User: The target is a bacterial low molecular weight phosphotyrosine protein phosphatase.

Target sequence: MSVSPPTDVLFVCTGNICRSPLAEALLKDYVEKQGLGDRFRISSAGTFALNGNPATRQGQRAARRWGLDLSSHRAREVSRSIMAASDFVLGMTRRHCFELVAQFPEFENRIYLALLFPRRLSREDAEGIDVPDPIGQSERYYTQVLEMMSPALPRILKGLLNEEDR

Starting minibinder: GSREFFEELLREAEREGLISERLVDRLLELYDESGVEVPEEYLERAIRHVERVARGEERRARLLGFTEDEFEESIVDFFRDIFAEFRR

Predicted starting complex, target first:
């Protein structure tokens, strides 16, 4: 029945305290509600994180309003071992994807922009597909992150399921 | 202090051709405007991160299509994020 190992999905931003923990929590909640929680192992990391830092208070409050809990989240910096363990790596912005490809070129084919997934990032892609950084901003900016990501969750899940069938 | 340390590392990266003099000046201005003191170890890690990113330019350009201006803006944004974490 569920003999296949779960598909590992990694969200990446800079500090792993704002955007990527929200994206992680959103997709986790979405796949659980679809009855697919056992199919995926969803996590997050930062390109430049202070290990152990909690999600921001504003992010935790915004998440709670959406029924999500970030209180146990602890930041971690991306590493070769984290990248190697991930089947899909979803950068929150083009810059994150750029940084990951520069640091881990051998994993280039696993790296996608979250809001374009499963389509590959190309030179012509618009800047408006980045998830903006809410750090230093009010809770409302964190809600914008949630509002941008939430409509993409069905497409992201569909892409993850289709890639498994290949 | 940490400002002088930051400048020394930035100028080193500039001498290696990894970042422009304009970018160095922008980053020092950003640091001064931030009003924070960032630990030297963290600044060193940040600049080494930038150096790794800069050295990957060919793959970056092919995959992401970044212009030199967009590359410089991404570096400014990266440090803005870092300095914001120490404002607390």
């Amino acid at each position: 029945m569920s003999v296949s190992p779960p598909t590992d999905v990694l969200f990446v931003c800079t500090g792993n305290i704002c955007r990527s923990p929200l994206a992680e929590a959103l997709l986790k909640d979405y796949v659980e509600k679809q009855g697919l929680g056992d199919r995926f192992r969803i996590s997050s990391a930062g390109t430049f994180a202070l290990n152990g830092n909690p999600a921001t208070r504003q992010g935790q409050r915004a998440a709670r309003r959406w029924g999500l809990d970030l209180s146990s989240h602890r930041a971690r910096e991306v590493s070769r071992s984290i990248m190697a363990a991930s089947d899909f790596v979803l950068g929150m912005t083009r810059r994150h994807c750029f940084e990951l490809v520069a640091q881990f070129p051998e994993f280039e084919n696993r790296i996608y922009l979250a809001l374009l997934f499963p389509r590959r990032l190309s030179r012509e892609d618009a800047e408006g597909i980045d998830v903006p950084d809410p750090i230093g901003q009010s809770e409302r900016y964190y809600t914008q992150v949630l509002e941008m990501m939430s409509p993409a969750l069905p497409r992201i899940l569909k892409g993850l399921l289709n890639e498994e069938d290949r | 202090g940490s400002r002088e340390f930051f400048e020394e590392l930035l100028r080193e990266a500039e001498r290696e051709g990894l970042i422009s003099e304009r970018l160095v000046d922008r980053l020092l201005e950003l640091y001064d405007e931030s009003g924070v003191e960032v630990p030297e170890e963290y600044l060193e890690r940040a600049i080494r991160h930038v150096e790794r990113v800069a050295r990957g330019e060919e793959r970056r350009a092919r995959l992401l299509g970044f212009t030199e201006d967009e590359f410089e803006e991404s570096i400014v944004d990266f440090f803005r994020d870092i300095f914001a974490e120490f404002r607390r």

Every structure and effect here is computed rather than measured, with outcomes resting on a prediction model's interface score.

The first trial is E85->L in the binder. What happens?

Expert: The modelled interface improves greatly. E85 touched only the target's I17, whereas leucine also reaches F48 and L50, and binder F86 now meets L50 too. This greasy patch probably suits a hydrocarbon side chain better than a charged one. L85 enters the parent sequence, the best design so far.

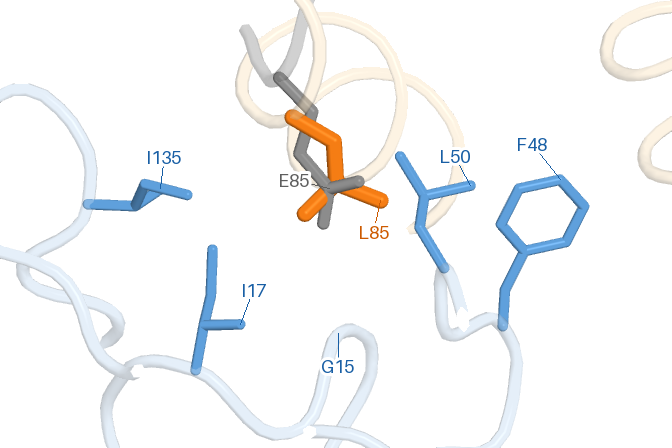
E85->L near target G15, I17, F48, L50 and I135, with the old side chain gray, the new one orange and target residues blue. Dashes in these pictures mark polar contacts in a single prediction; only those that persist from model to model count as bonds in the text.

User: What about H49->I + G56->A?

Expert: The pair scores above the parent sequence and is kept. H49 only grazed the target's E99 and Q103, while isoleucine rests against Q103. Alanine gives loop position 56 a contact with target A102. Either small packing gain could be responsible.

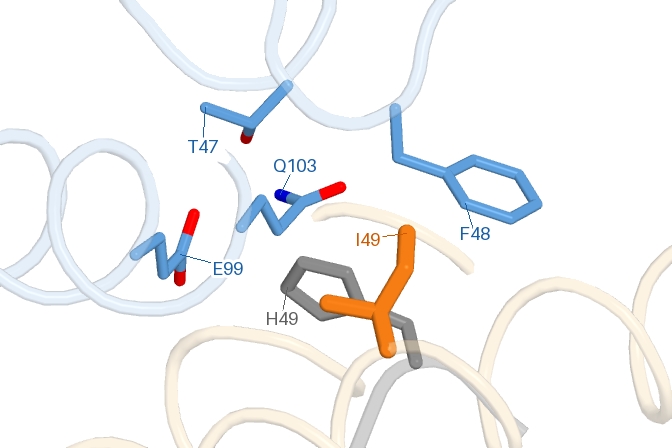
H49->I beside target T47, F48, E99 and Q103.

User: And D81->E + I82->V, in helix 5?

Expert: This is expected to be a stronger binder, so both carry forward. Glutamate retains the hydrogen bond to target T14 and the salt bridges to R19 and R95. Its extra length may ease repulsion from the target's D133, though that charge is close again in later models. Valine stays against target F48, and binder L85 adds a contact with G15.

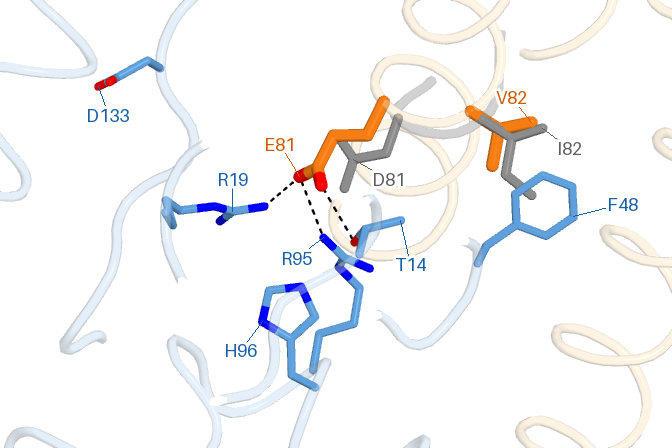
D81->E + I82->V among target T14, R19, F48, R95, H96 and D133.

User: What does D25->R do?

Expert: The score is essentially unchanged, and the parent sequence stands. Neither side chain at this helix 2 position has a lasting contact with the target, which probably explains why reversing the charge matters so little.

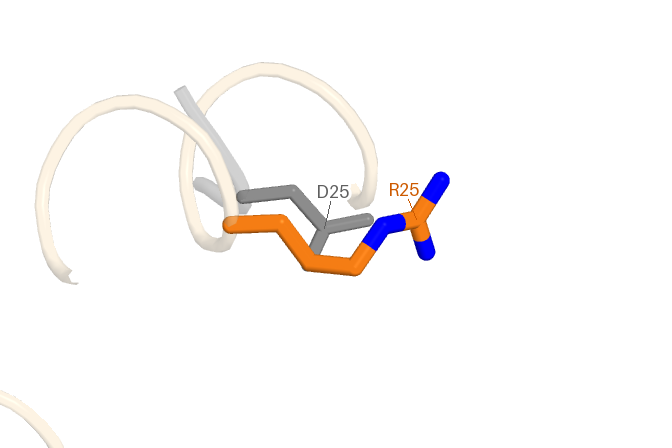
D25->R, with no target residue near enough to draw.

User: How does Y42->W + I49->V fare in helix 3?

Expert: It is inferior by the score and is dropped. Tryptophan covers the target's F48 and L50, just as tyrosine did. Valine keeps isoleucine's contact with target E99 but no longer reaches F48. Either the added bulk or the shortened reach may be the cost.

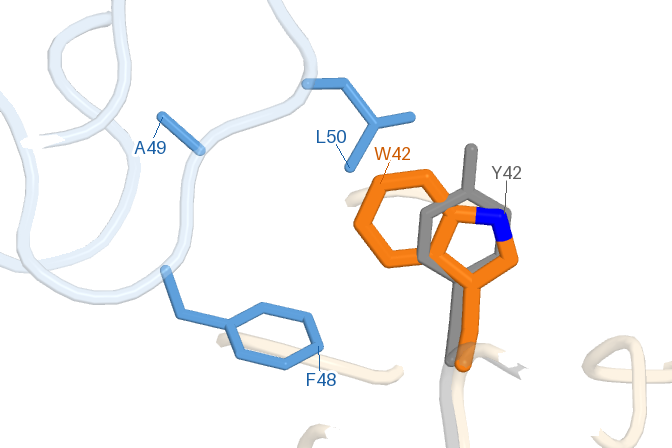
Y42->W beside target F48, A49 and L50.

User: Next is Y42->I + L63->K + V82->D.

Expert: The modelled interface deteriorates sharply, so none is kept. The binder adopts a different pose: I42 only brushes target L50, K63 gives up V101 for a glancing touch on P105, and D82 moves from F48 to L50. Putting charges where hydrophobic side chains met hydrophobic surface is a plausible cause.

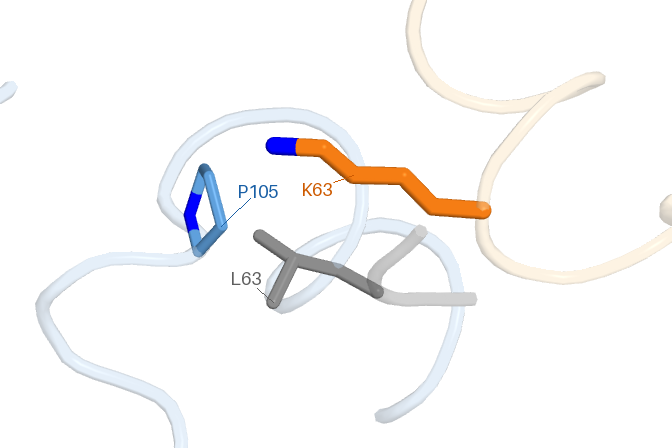
L63->K near target P105, with the old binder laid onto the new pose.

User: What comes of D25->E + V53->M + R60->Y?

Expert: It scores level with the parent sequence, which stays. E25 remains off the interface, methionine takes over valine's contacts with target F98 and E99, and tyrosine adds V101 to arginine's contact with F98. Binder R62 loses its salt bridge to target E108, so gains and losses may cancel.

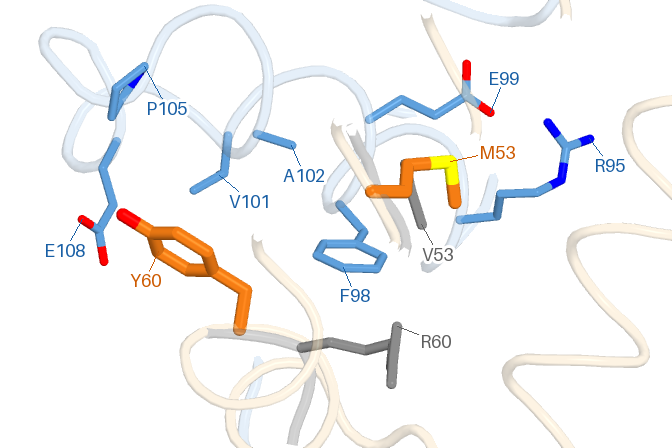
V53->M + R60->Y with target R95, F98, E99, V101, A102, P105 and E108.

User: And R62->F + D77->Q + V82->L?

Expert: The combination is computed to be unfavorable and is discarded. Phenylalanine trades the salt bridge with target E108 for packing against F98. Q77 skims target R95 and D133, where aspartate had no stable contact, and leucine sits on F48 as valine did. The lost charge pair is one suspect, although the previous trial absorbed that loss.

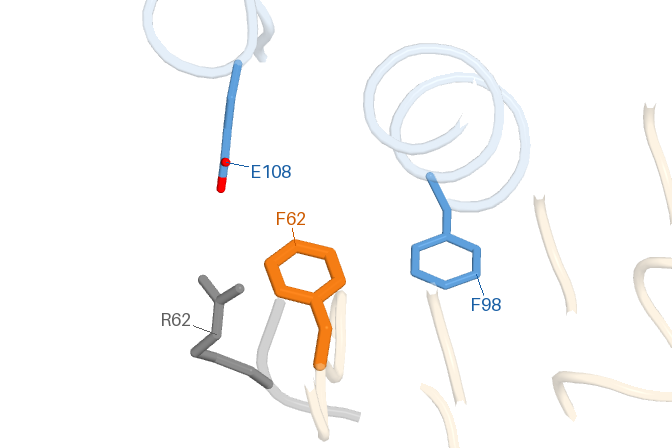
R62->F with target F98 and E108.

User: What about I47->V + V53->L + F66->W?

Expert: This one is superior by the score and becomes the parent sequence. Position 47 stays off the interface, leucine keeps valine's contacts with target F98 and E99, and loop residue 66 shifts from target R94 to R95. Binder R62 and L63 gain backbone hydrogen bonds to target R123, and binder F71 meets F98. The larger side chains may seat this region better, but no single replacement can be credited.

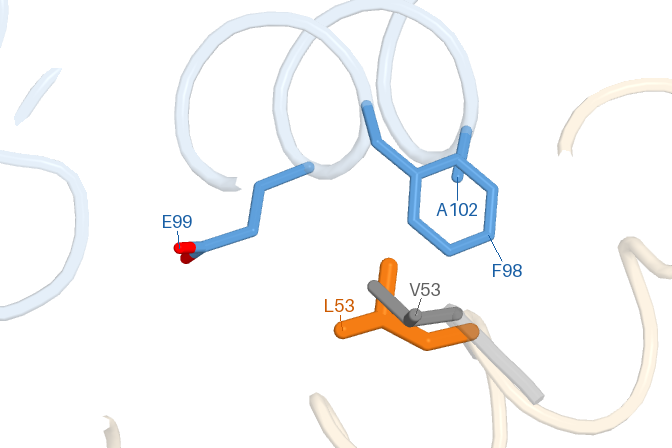
V53->L against target F98, E99 and A102.

User: How does R60->K + A61->V + W66->Y compare?

Expert: It scores below the parent sequence and is set aside. Lysine leaves target F98 for V101 and a salt bridge to E108, while binder R62 loses both its own bridge to E108 and its backbone bond to R123. V61 loses alanine's faint touch on R123. Tyrosine lies against target R94 and hydrogen-bonds to the R95 backbone, replacing tryptophan's packing on R95. The new polar contacts apparently fail to repay the losses.

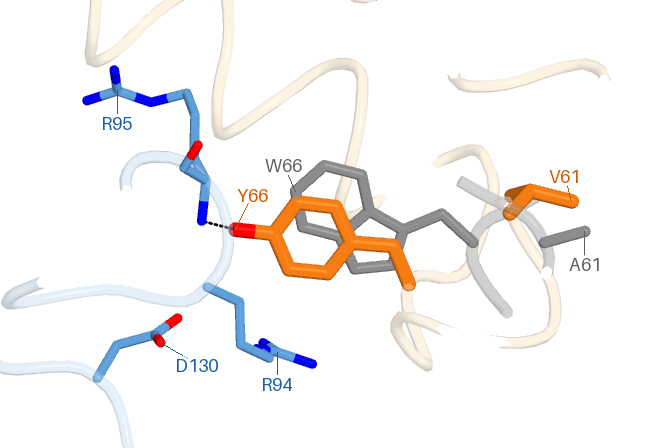
W66->Y + A61->V near target R94, R95 and D130.

User: And L53->M + L64->I + F78->L?

Expert: The computed outcome is neutral, leaving the parent sequence in place. Methionine adds target R95 to F98 and E99, and isoleucine adds L121 to R94 and F98. L78 keeps R95 but loses the ring's contacts with T14 and F48. These hydrophobic exchanges may offset one another.

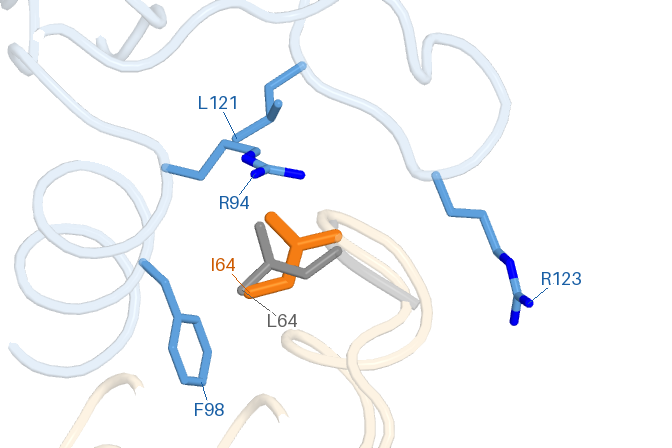
L64->I among target R94, F98, L121 and R123.

User: What follows from L64->F + R88->Q?

Expert: It is expected to be a weaker binder and is not retained. Phenylalanine touches more of the target, adding C97 and L121 to R94 and F98, but binder R62 loses its backbone bond to R123. Since position 88 has no lasting contact either way, the ring is the likelier cause, perhaps by nudging helix 4.

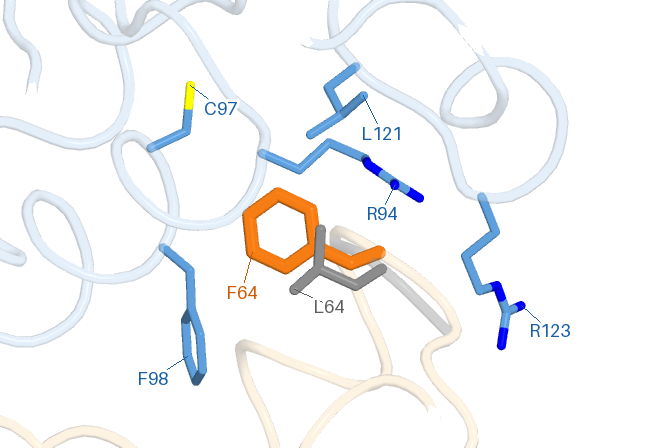
L64->F among target R94, C97, F98, L121 and R123.

User: What about R45->I + L53->F + R62->M?

Expert: The design scores far below the parent sequence, which stands. I45 exchanges a salt bridge with target E77 for contact with F48, and F53 keeps F98 but loses E99. M62 merely grazes target R123, forfeiting both the backbone bond there and the bridge to E108. Removing two charge pairs at once probably hurts, though the ring at 53 may contribute.

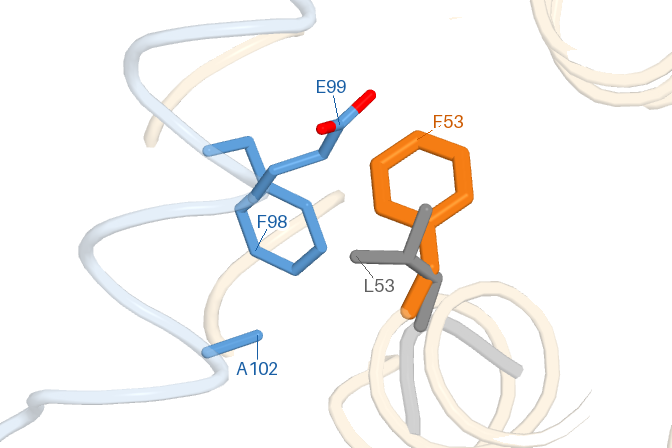
L53->F with target F98, E99 and A102.

User: And L53->P + A84->L?

Expert: The modelled interface deteriorates, and both are dropped. Proline adds target A102 to leucine's contacts, and L84 meets target I135 as alanine did, so these contacts do not explain the decline. Proline lacks a backbone NH and may disturb helix 3.

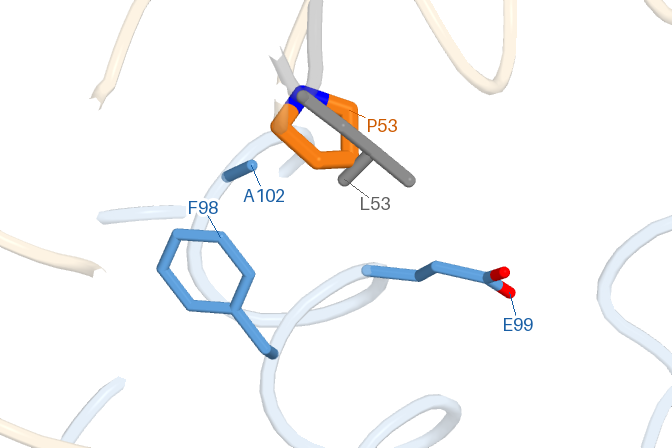
L53->P with target F98, E99 and A102.

User: What does L64->Q do alone?

Expert: It is computed to be unfavorable, so leucine stays. Glutamine still touches target F98 but loses R94. Binder A56 and F71 also leave F98, and R62 loses its backbone bond to R123. A polar amide seems a poor substitute for leucine between an aromatic ring and an arginine's hydrocarbon stem.

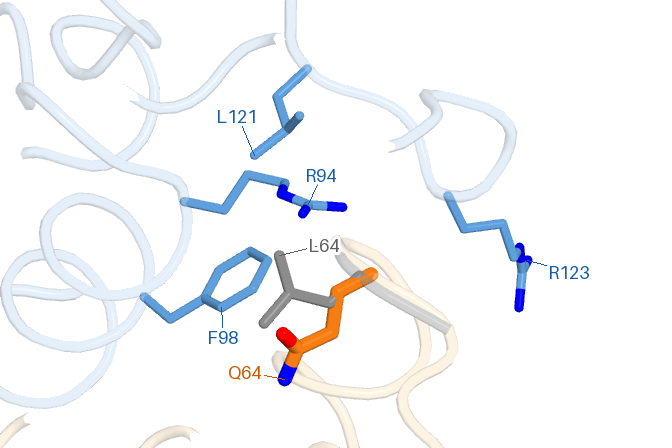
L64->Q among target R94, F98, L121 and R123.

User: And Y42->N + E51->D?

Expert: The score hardly moves, and the parent sequence is retained. Asparagine makes only light contact with target F48 and L50, where tyrosine packed, and position 51 stays off the interface. Binder R45 gains a hydrogen bond to the target's A49 backbone. That may compensate, or the ring at 42 may contribute little.

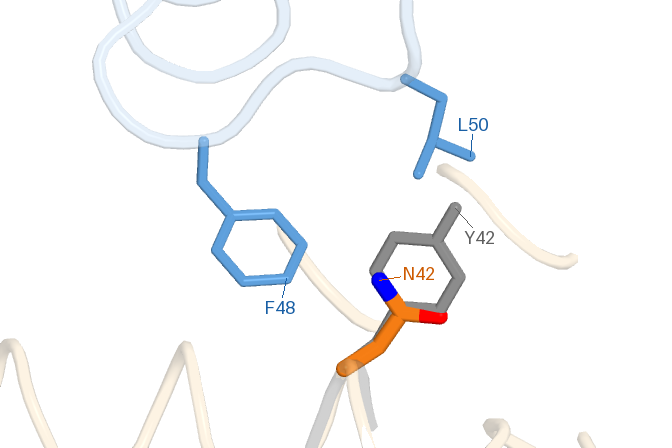
Y42->N beside target F48 and L50.

User: Which design is best overall?

Expert: The one carrying I47->V + H49->I + V53->L + G56->A + F66->W + D81->E + I82->V + E85->L. It scores far above the start and has a confidently predicted interface.

Final sequence: GSREFFEELLREAEREGLISERLVDRLLELYDESGVEVPEEYLERAVRIVERLARAEERRARLLGWTEDEFEESIVDFFREVFALFRR

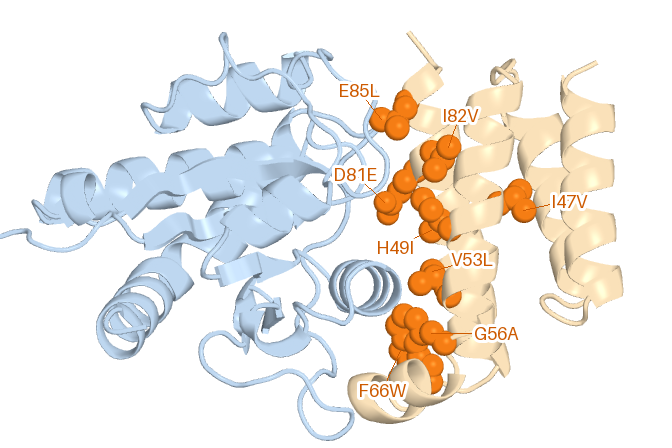
The final complex, with the target pale blue, the binder pale orange and side chains that differ from the start as orange spheres.

User: What does this target want from a binder?

Expert: The predictions favor hydrophobic cover on two patches. The target's I17, F48 and L50 take leucine at binder position 85, the only gain traced to a single replacement, supported by V82 and F86. Around target F98, the favored binder has medium aliphatic side chains at 53 and 64, with W66 and F71 nearby.

Polar contacts complete the modelled interface: binder E81 with target T14, R19 and R95, R45 with E77, R62 with E108, and the backbone of 62 and 63 with R123. Binder positions 25, 42 and 51 appear more tolerant.

The predictions argue against glutamine at 64. With less certainty, since these came in combinations, they also disfavor phenylalanine at 53 or 64, proline at 53, charges at 63 and 82, and hydrophobic replacements for R45 and R62.